Engineer: The target is a flavodoxin family protein from Megasphaera: MNAIVVYSSQTGRTKQIAQAVVSGLPEGTPCVSVDEMPKDLSGYDCVFVGFWSDKDQADPKGQEALRQIKNDNVAVFCNPS

The starting design is an antibody Fv: VH: QVQLVQSGGEVKKPGASVKVSCKASGYTISKSIVSWVRQAPGQGLEWMGWIYRMIGREKYAQKVQGRVSMTIDTHTSTANMELRSLRSDDTAVYYCAKGPYLDMGLINSDGMDVWGQGTTVTVSS VL: DVVMTQSPLSLPVTLGQPASISCRSSQSLVDFFGNSLLSWFQQRPGQSPRRLIYKASNRASGVPDRFSGSGSGTDFTLKISRVEAEDVGVYYCMQSRRSRYTFGGGTKVEIK

Structure prediction before any mutation:
């Protein structure tokens, strides 16, 4: 089982949460910002997506990443504002 | 306390559309998955779909894909389910249900911890 | 889609006696964290469904301890240790491991 962590962060708080998430996953699990997200995620069994809350929605970059991700197994985490 | 209160029952002709509303109180509607489940007379529960407004994602059951739309109005705290091109086998009680209120969770996580009271939709000629 | 198969379809029980309901899935319900994403619901006559069990074995708030869930992967059981009159109704399992949720066909519990 291999995973990738993708985060959208403005102030670094969501990135800190993403780093904590990835530290609980197998060694070598990628942890990248939405700006560095691979175009093809089909090789991952689970995609972890972190975002910050913008007006009761995922932030705009987080939303764009979520639109691109086609994997069935997606886990989300949020920096509450 | 968390509540889901649904719109009243409806009688429709085949080919028409129906919109069932589900007003949420006691939590922020966008922060939980809202699922729609129906039950035809004398039959079991049938999942129709879910919507998760916070992440802008929804999924529909294959049987109703293309005929159903689910939306969330955050200003009125109301979930809406519209079913188009109604057939007699769409006669059912329609329920809304919410998943757990989470700031972190899985899209595929379990839910439906609070249910609406149900809305009877009758489709007849 | 994941097929959920319940047995029995109808379960007549004597008050005070145990009841056991089986649910099988066509695919493993184990998630990345090791949880089995299987829920049990009770629907009393004329009422909305009520969640009893989540993640296979966790009792929802307010659910009496005579209800217990067990199993993992593809094989799950709901048990009622001592059936009471208020336990009459239809019981459903549901998987939420895949993005399209599916219910079992239901098990009707009746008092003999």
């Amino acid at each position: 089982m291999n995973a990738i962590v993708v985060y959208s962060s403005q102030t670094g708080r969501t990135k800190q949460i993403a780093q904590a998430v990835v530290s609980g996953l197998p060694e070598g699990t990628p942890c990248v910002s939405v700006d560095e997200m691979p175009k093809d995620l089909s090789g991952y069994d689970c995609v972890f997506v972190g975002f910050w809350s913008d007006k009761d929605q995922a932030d705009p970059k987080g939303q764009e990443a979520l639109r691109q991700i086609k994997n069935d197994n997606v886990a989300v985490f949020c920096n509450p504002s | 306390q968390v509540q889901l209160v649904q719109s009243g029952g409806e009688v429709k002709k085949p080919g028409a559309s129906v919109k069932v509303s589900c007003k949420a109180s006691g939590y922020t509607i966008s922060k939980s998955i809202v699922s729609w489940v129906r039950q035809a007379p004398g039959q079991g529960l049938e999942w129709m779909g879910w919507i998760y407004r916070m992440i802008g994602r929804e999924k529909y059951a294959q049987k109703v894909q293309g005929r159903v739309s689910m939306t969330i109005d955050t200003h009125t705290s109301t979930a809406n389910m519209e079913l188009r091109s109604l057939r007699s086998d769409d006669t059912a009680v329609y329920y809304c249900a919410k998943g757990p209120y989470l700031d972190m969770g899985l899209i595929n996580s379990d839910g439906m911890d609070v249910w609406g009271q149900g809305t009877t939709v009758t489709v007849s000629s | 889609d994941v097929v959920m198969t319940q047995s029995p379809l109808s379960l007549p029980v004597t008050l005070g006696q145990p009841a056991s309901i089986s649910c099988r899935s066509s695919q493993s319900l184990v998630d990345f964290f090791g949880n089995s994403l299987l829920s049990w619901f009770q629907q009393r006559p004329g009422q909305s469904p009520r969640r009893l069990i989540y993640k296979a074995s966790n009792r929802a708030s307010g659910v009496p301890d005579r209800f217990s869930g067990s199993g993992s992967g593809t094989d799950f059981t709901l048990k009622i240790s001592r059936v009471e009159a208020e336990d009459v109704g239809v019981y459903y399992c549901m998987q939420s491991r895949r993005s399209r949720y599916t219910f079992g066909g239901g098990t009707k519990v009746e008092i003999k």

How does it sit on the target?

Analyst: The structures and binding effects here are all computed, with no experimental measurements behind them. Numbering is sequential along each chain, and residues without a VH or VL label are the target's.

VH Met54 lies against Phe51, Ser53, Asp56 and Gln57, with a backbone hydrogen bond to Ala58. VH Ile55 meets Phe51, Leu66 and Val76, VH Tyr52 rests on Val76, and VH Arg53 on Gln57. VH Ser30 and VH Arg57 bond to the target's backbone. VL Phe32 covers a hydrophobic patch that includes Met1, Leu25 and Phe48, VL Phe33 joins it at Phe48, and VL Ser99 bonds to Asp72.

Engineer: Is combining VH Met54 to Glu, VH Arg57 to Gly and VL Arg98 to Lys expected to enhance or reduce affinity?

Analyst: It's expected to reduce it, so the starting design remains the baseline. VH Glu54 gains a hydrogen bond to Ser53 but stops packing against Asp56, perhaps because like charges repel. VH Gly57 has no side chain to bond to the backbone of Leu66 and Ile69. Asp72 loses its faint contact with VL Arg98 and a hydrogen bond from VL Ser99.

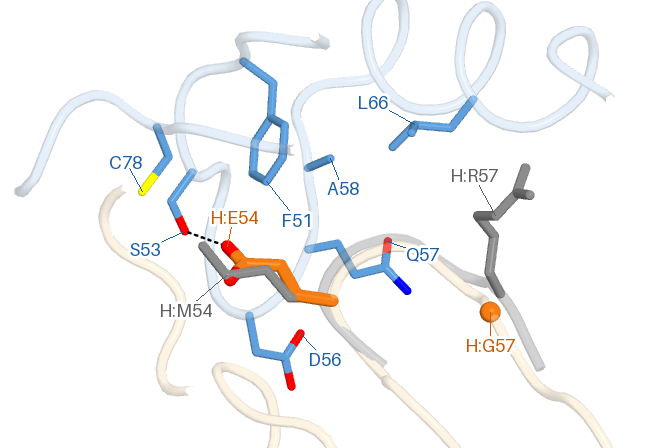
VH Met54 to Glu and VH Arg57 to Gly, with old side chains gray, new ones orange, and target residues including Phe51, Ser53, Asp56 and Leu66 blue. These views use one predicted model apiece and draw its polar contacts as dashes; the text follows the consensus of the predictions, so the two can differ.

Engineer: Does VH Arg57 to Lys with VL Phe33 to Ala improve recognition of the target?

Analyst: No, predicted recognition is about the same, and the baseline stays. VH Lys57 keeps the backbone bonds to Leu66 and Ile69 and adds packing against Leu66, while VL Ala33 cannot reach Phe48. Either both effects are small or they cancel.

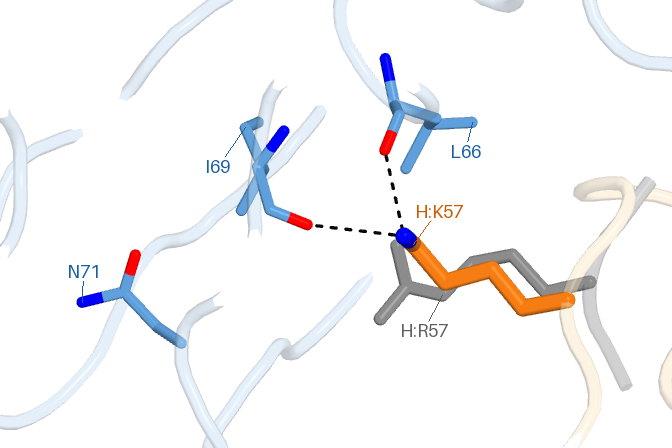
VH Arg57 to Lys beside target Leu66, Ile69 and Asn71.

Engineer: Is VH Tyr52 to Ile with VH Asn108 to Asp neutral for binding?

Analyst: Yes, it's predicted to be neutral, and neither is kept. VH Ile52 gives up the tyrosine's contact with Val76, which suggests that contact is dispensable. VH position 108 has no lasting contact as either asparagine or aspartate.

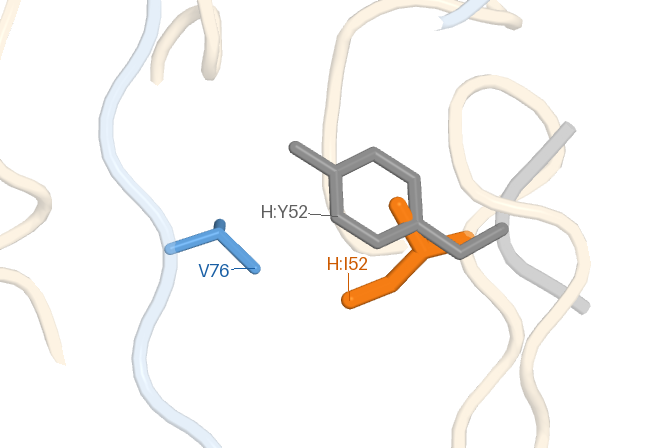
VH Tyr52 to Ile beside target Val76.

Engineer: Do VH Lys31 to Arg, VH Arg57 to Lys and VL Arg97 to Gln hurt binding?

Analyst: No, they're predicted to help, and this mutant becomes the baseline. Where VH Lys31 only grazes Asp56, arginine forms a salt bridge with it. VH Lys57 again adds packing against Leu66, and VL position 97 just brushes Asn73 before and after. The salt bridge is a plausible contributor, though it isn't tested alone.

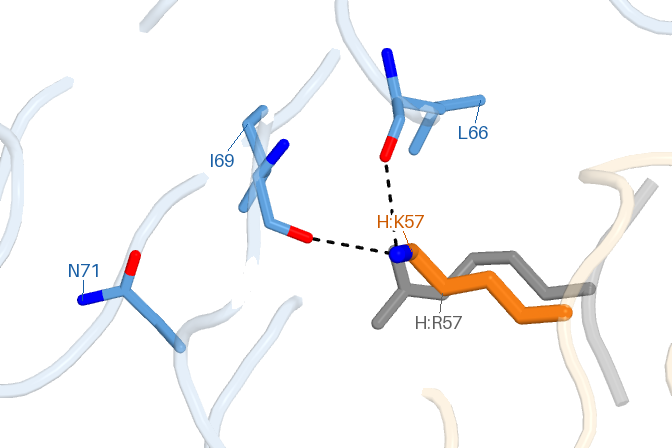
VH Arg57 to Lys with target Leu66, Ile69 and Asn71.

Engineer: Should VH Ser30 to Asn with VL Asn35 to Asp enhance or reduce affinity?

Analyst: The pair is expected to enhance it, and both join the baseline. VH Asn30 bonds to the Asp56 backbone just as serine does, and VL position 35 has no stable contact either way. VH Arg31 gains packing against Asp56, while VH Arg53 loses it at Gln57. These contacts don't clearly explain the gain.

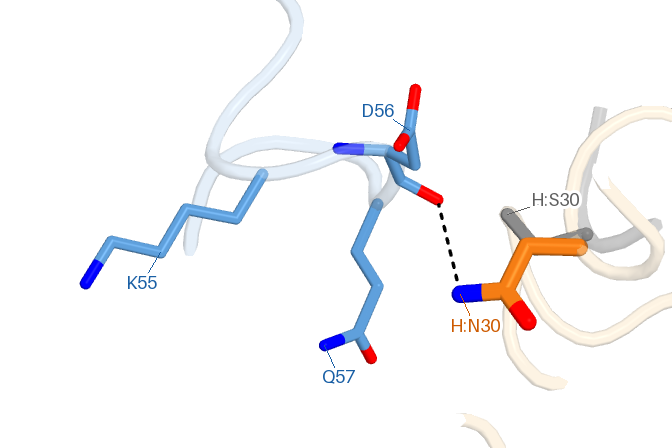
VH Ser30 to Asn beside target Lys55, Asp56 and Gln57.

Engineer: Do VH Ile55 to Val, VH Met104 to Phe and VH Asn108 to Arg confer better recognition?

Analyst: Yes, modelled recognition improves, and all three are carried forward. VH Met104 packs only against Phe77, whereas the broad phenylalanine ring also reaches Val21 and Phe48, a good match for that nonpolar surface. VH Asn108 hardly meets Asp72, but arginine forms a salt bridge with it and hydrogen bonds to its backbone and to Asn73. VH Val55 keeps the contacts with Phe51 and Leu66. The credit can't be divided among them.

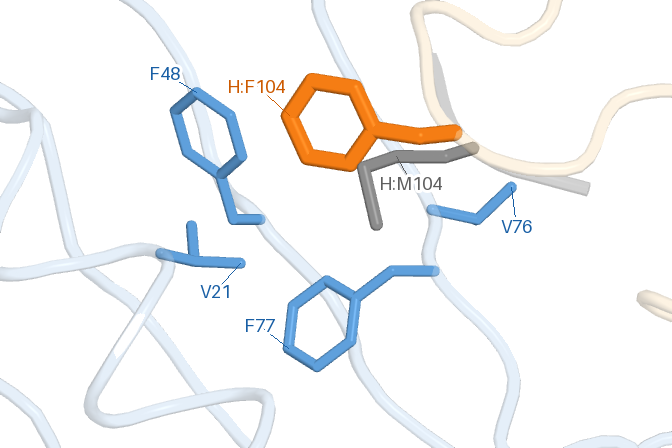
VH Met104 to Phe among target Val21, Phe48, Val76 and Phe77.

Engineer: Is a mutant with VH Met54 to Asp, VH Leu102 to Ile and VL Phe32 to Trp neutral?

Analyst: No, it's predicted to be highly detrimental and is dropped. VH Asp54 retains only Gln57, losing Phe51, Asp56 and the backbone bond to Ala58. A short, charged side chain probably stands in poorly for methionine here. VH Ile102 loosens the contact with Val76, and VL Trp32 trades Leu25 for the polar Asn2 and Asp45.

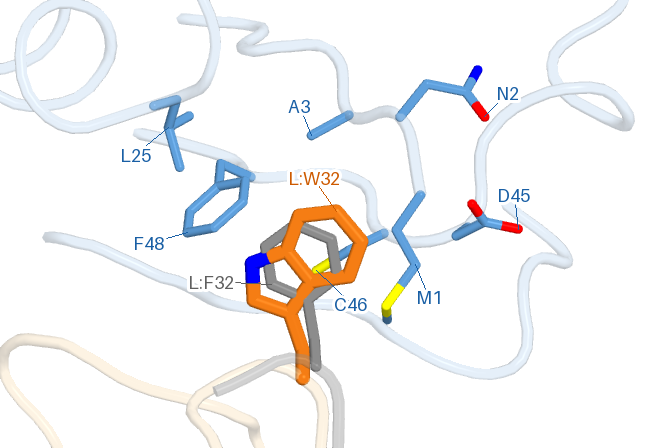
VL Phe32 to Trp among target Met1, Asn2, Leu25, Asp45 and Phe48.

Engineer: Do VH Gly105 to Lys, VH Ile107 to Tyr and VL Arg98 to Glu hurt binding?

Analyst: Yes, predicted binding suffers badly, so the baseline stands. There, VH Gly105 and VH Ile107 pair backbone to backbone with Val76 and Val74 along a target strand. Neither replacement holds any contact, possibly because larger side chains don't fit. VL Arg98 has a salt bridge to Asp72 in this baseline, which glutamate cannot make, and the bridge from VH Arg108 goes too.

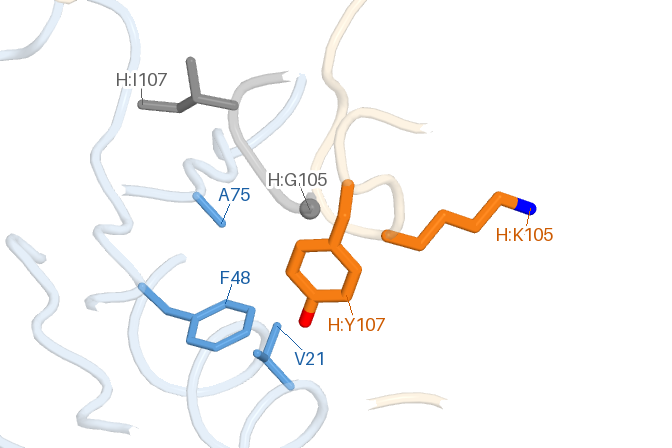
VH Ile107 to Tyr and VH Gly105 to Lys near target Val21, Phe48 and Ala75, with the old binder overlaid on the new pose.

Engineer: Are VH Arg53 to Tyr, VH Ile107 to Leu and VL Arg98 to Phe together affinity-enhancing or affinity-reducing?

Analyst: They're expected to be strongly reducing, and none is kept. VH Leu107 preserves the strand contacts, and VH Tyr53 packs more fully against Gln57. However, VL Phe98 loses the Asp72 salt bridge, VH Thr28 and VH Asn30 each lose a contact with Asp56, and VH Leu102 no longer packs against Val76. Those scattered losses may account for the drop.

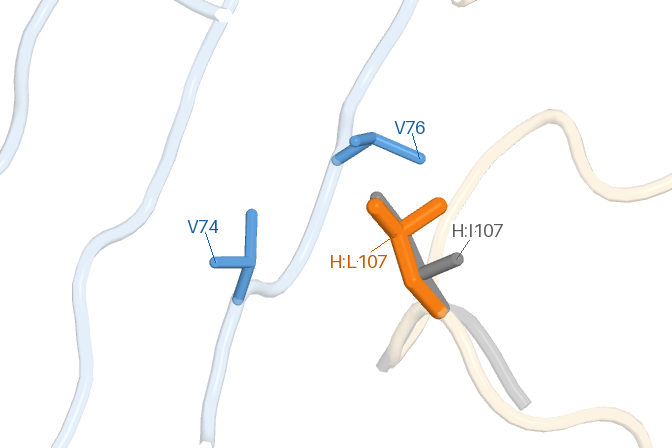
VH Ile107 to Leu beside target Val74 and Val76.

Engineer: Is recognition improved by VH Gly105 to Glu, VL Phe32 to Tyr and VL Phe33 to Asn?

Analyst: No, computed recognition is far worse, and the baseline stays. The binder shifts on the target, VH Glu105 lacks the backbone bond to Val76, and VH Phe104 leaves Val21, Phe48 and Phe77 for Pro80. VL Tyr32 keeps only Met1 and Phe48, and VL Asn33 lets go of Phe48. More polar side chains likely suit this patch poorly, though the shift makes causes hard to separate.

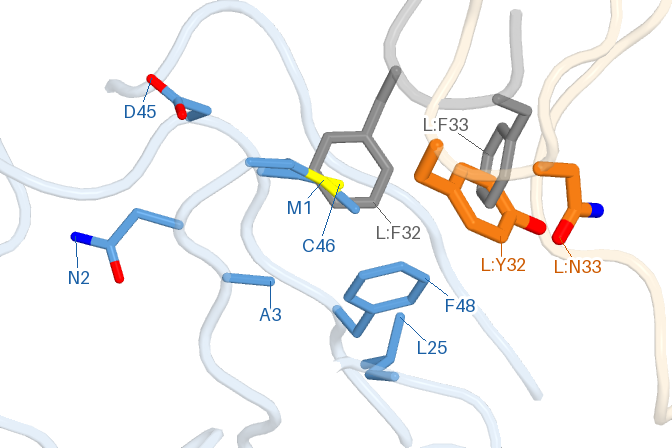
VL Phe32 to Tyr and VL Phe33 to Asn near target Met1, Ala3, Leu25, Cys46 and Phe48.

Engineer: Are VH Phe104 to Arg, VH Ile107 to Trp and VL Gln97 to Tyr neutral as far as binding goes?

Analyst: No, they're predicted to be very detrimental and are set aside. VH Arg104 loses all the ring's contacts, as one might expect of a charge facing a hydrophobic surface. VH Trp107 still lies on Val74 and Val76 but without the backbone bond, and VL Tyr97 only skims the target. Neighbouring VH Leu102, VH Leu106 and VH Arg108 lose contacts too.

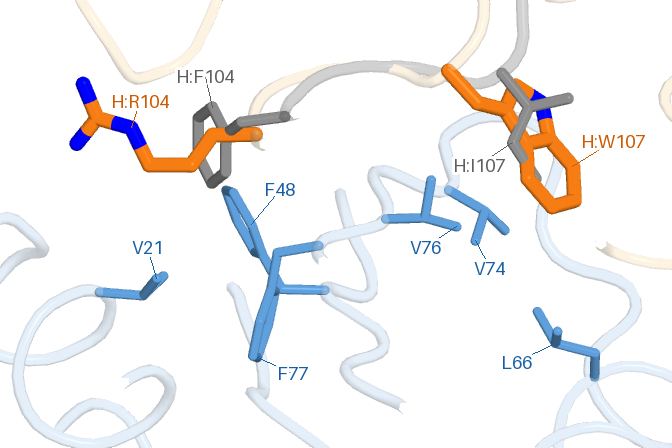
VH Ile107 to Trp and VH Phe104 to Arg among target Val21, Phe48, Val74, Val76 and Phe77.

Engineer: Do VH Asn30 to Ser, VH Leu106 to Asn and VH Arg108 to Asn hurt binding?

Analyst: No, predicted binding is essentially unchanged, and the baseline is retained. VH Ser30 keeps the backbone bond to Asp56, but VH Asn106 loosens the packing against Asn73 and Ala75, and VH Asn108 gives up the bonds to Asp72 and Asn73. New contacts from VH Met54 to Gln63 and VL Phe33 to Ala75 may compensate. So the VH Arg108 salt bridge appears not to be essential.

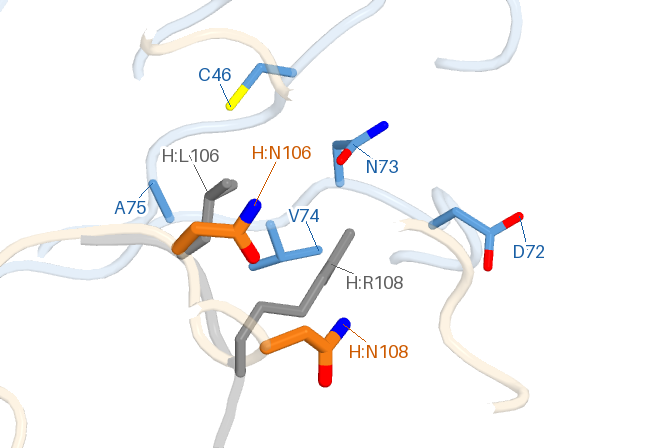
VH Leu106 to Asn and VH Arg108 to Asn beside target Asp72, Asn73, Val74 and Ala75.

Engineer: Is VH Asn30 to Ser with VH Arg53 to Tyr expected to raise or lower affinity?

Analyst: It's expected to lower it, so neither is adopted. VH Tyr53 settles against Gln57, but VH Ser30 now scarcely reaches Asp56, and VH Thr28 and VH Met54 stop packing there. VH Leu102 also comes off Val76. Both mutants carrying VH Tyr53 lose contacts at Asp56 and Val76, which hints that the ring disturbs its neighbours.

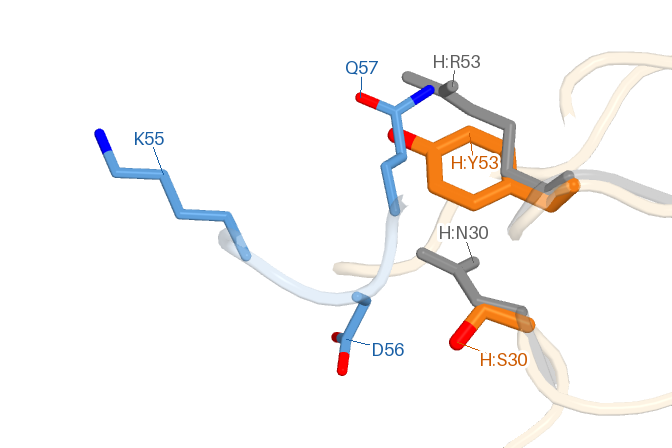
VH Asn30 to Ser and VH Arg53 to Tyr beside target Lys55, Asp56 and Gln57.

Engineer: Do VH Leu106 to Ile, VL Arg98 to Lys and VL Ser99 to Gln improve recognition?

Analyst: No, predicted recognition worsens, and the baseline holds. VH Ile106 keeps Ala75 but loses Asn73. At Asp72, VL Lys98 fails to keep the salt bridge despite its charge, VL Gln99 bonds only to the backbone, and VH Arg108 loses its bridge as well. Arginine's reach and shape may matter at VL position 98, beyond charge alone.

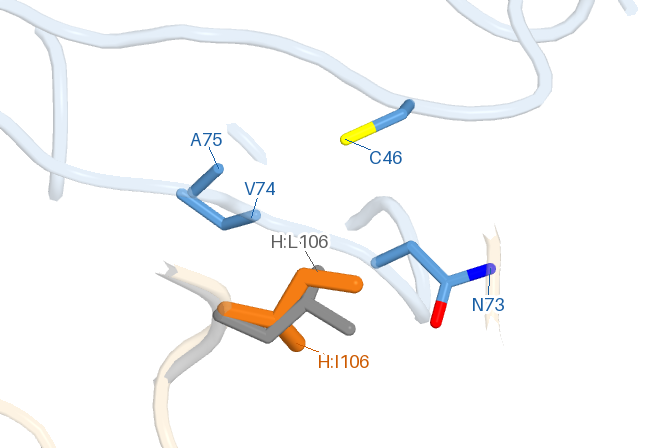
VH Leu106 to Ile beside target Cys46, Asn73, Val74 and Ala75.

Engineer: Is VH Ile107 to Val with VH Arg108 to Tyr a neutral change?

Analyst: No, it's predicted to be detrimental and isn't kept. VH Val107 maintains the strand contacts. VH Tyr108 bonds to the backbone of Asp72 and Asn73 but cannot form a salt bridge, and VL Ser99 loses a hydrogen bond to Asp72. Since a mutant with VH Asn108 is tolerated, the missing charge alone is an unlikely explanation. Tyrosine's bulk or valine's smaller size may contribute.

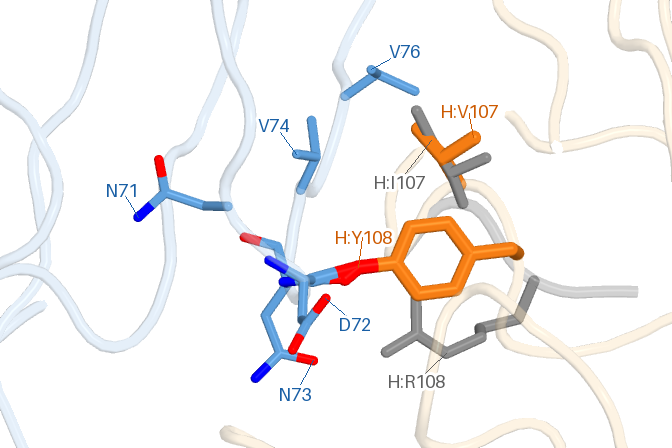
VH Arg108 to Tyr and VH Ile107 to Val beside target Asp72, Asn73, Val74 and Val76.

Engineer: Which design comes out best overall?

Analyst: The current baseline, which is predicted to bind far better than the start. In VH it carries Ser30 to Asn, Lys31 to Arg, Ile55 to Val, Arg57 to Lys, Met104 to Phe and Asn108 to Arg. In VL it carries Asn35 to Asp and Arg97 to Gln. Its interface is modelled with confidence, and its sequence is: VH: QVQLVQSGGEVKKPGASVKVSCKASGYTINRSIVSWVRQAPGQGLEWMGWIYRMVGKEKYAQKVQGRVSMTIDTHTSTANMELRSLRSDDTAVYYCAKGPYLDFGLIRSDGMDVWGQGTTVTVSS VL: DVVMTQSPLSLPVTLGQPASISCRSSQSLVDFFGDSLLSWFQQRPGQSPRRLIYKASNRASGVPDRFSGSGSGTDFTLKISRVEAEDVGVYYCMQSQRSRYTFGGGTKVEIK

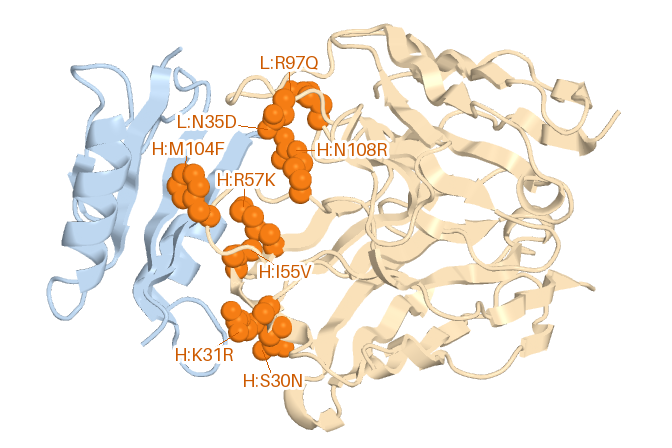
The whole final complex, with the target pale blue, the binder pale orange, and side chains that differ from the start as orange spheres.

Engineer: What does this target want from a binder?

Analyst: The mutations come in groups, so preferences at single positions are inferences. The predictions favor a loop that pairs with the target's backbone at Val74 and Val76, using glycine at VH 105 and isoleucine at VH 107. Around it they favor hydrophobic cover: phenylalanine at VH 104 and VL 32 on the surfaces around Phe48, and methionine at VH 54 beside a branched aliphatic residue at VH 55 on Phe51.

At the polar edges, they favor arginine at VL 98 and serine at VL 99 for Asp72, a small hydrogen-bonding residue at VH 30 for Asp56, and lysine or arginine at VH 57 for the backbone of Leu66 and Ile69. VH Arg108 suits Asp72 but seems replaceable.

They disfavor acids at VH 54, charged side chains at VH 104 or VH 105, large aromatics at VH 107 and tyrosine at VH 53. Even conservative swaps at VH 107 and VL 98 appear only in mutants predicted to bind less well.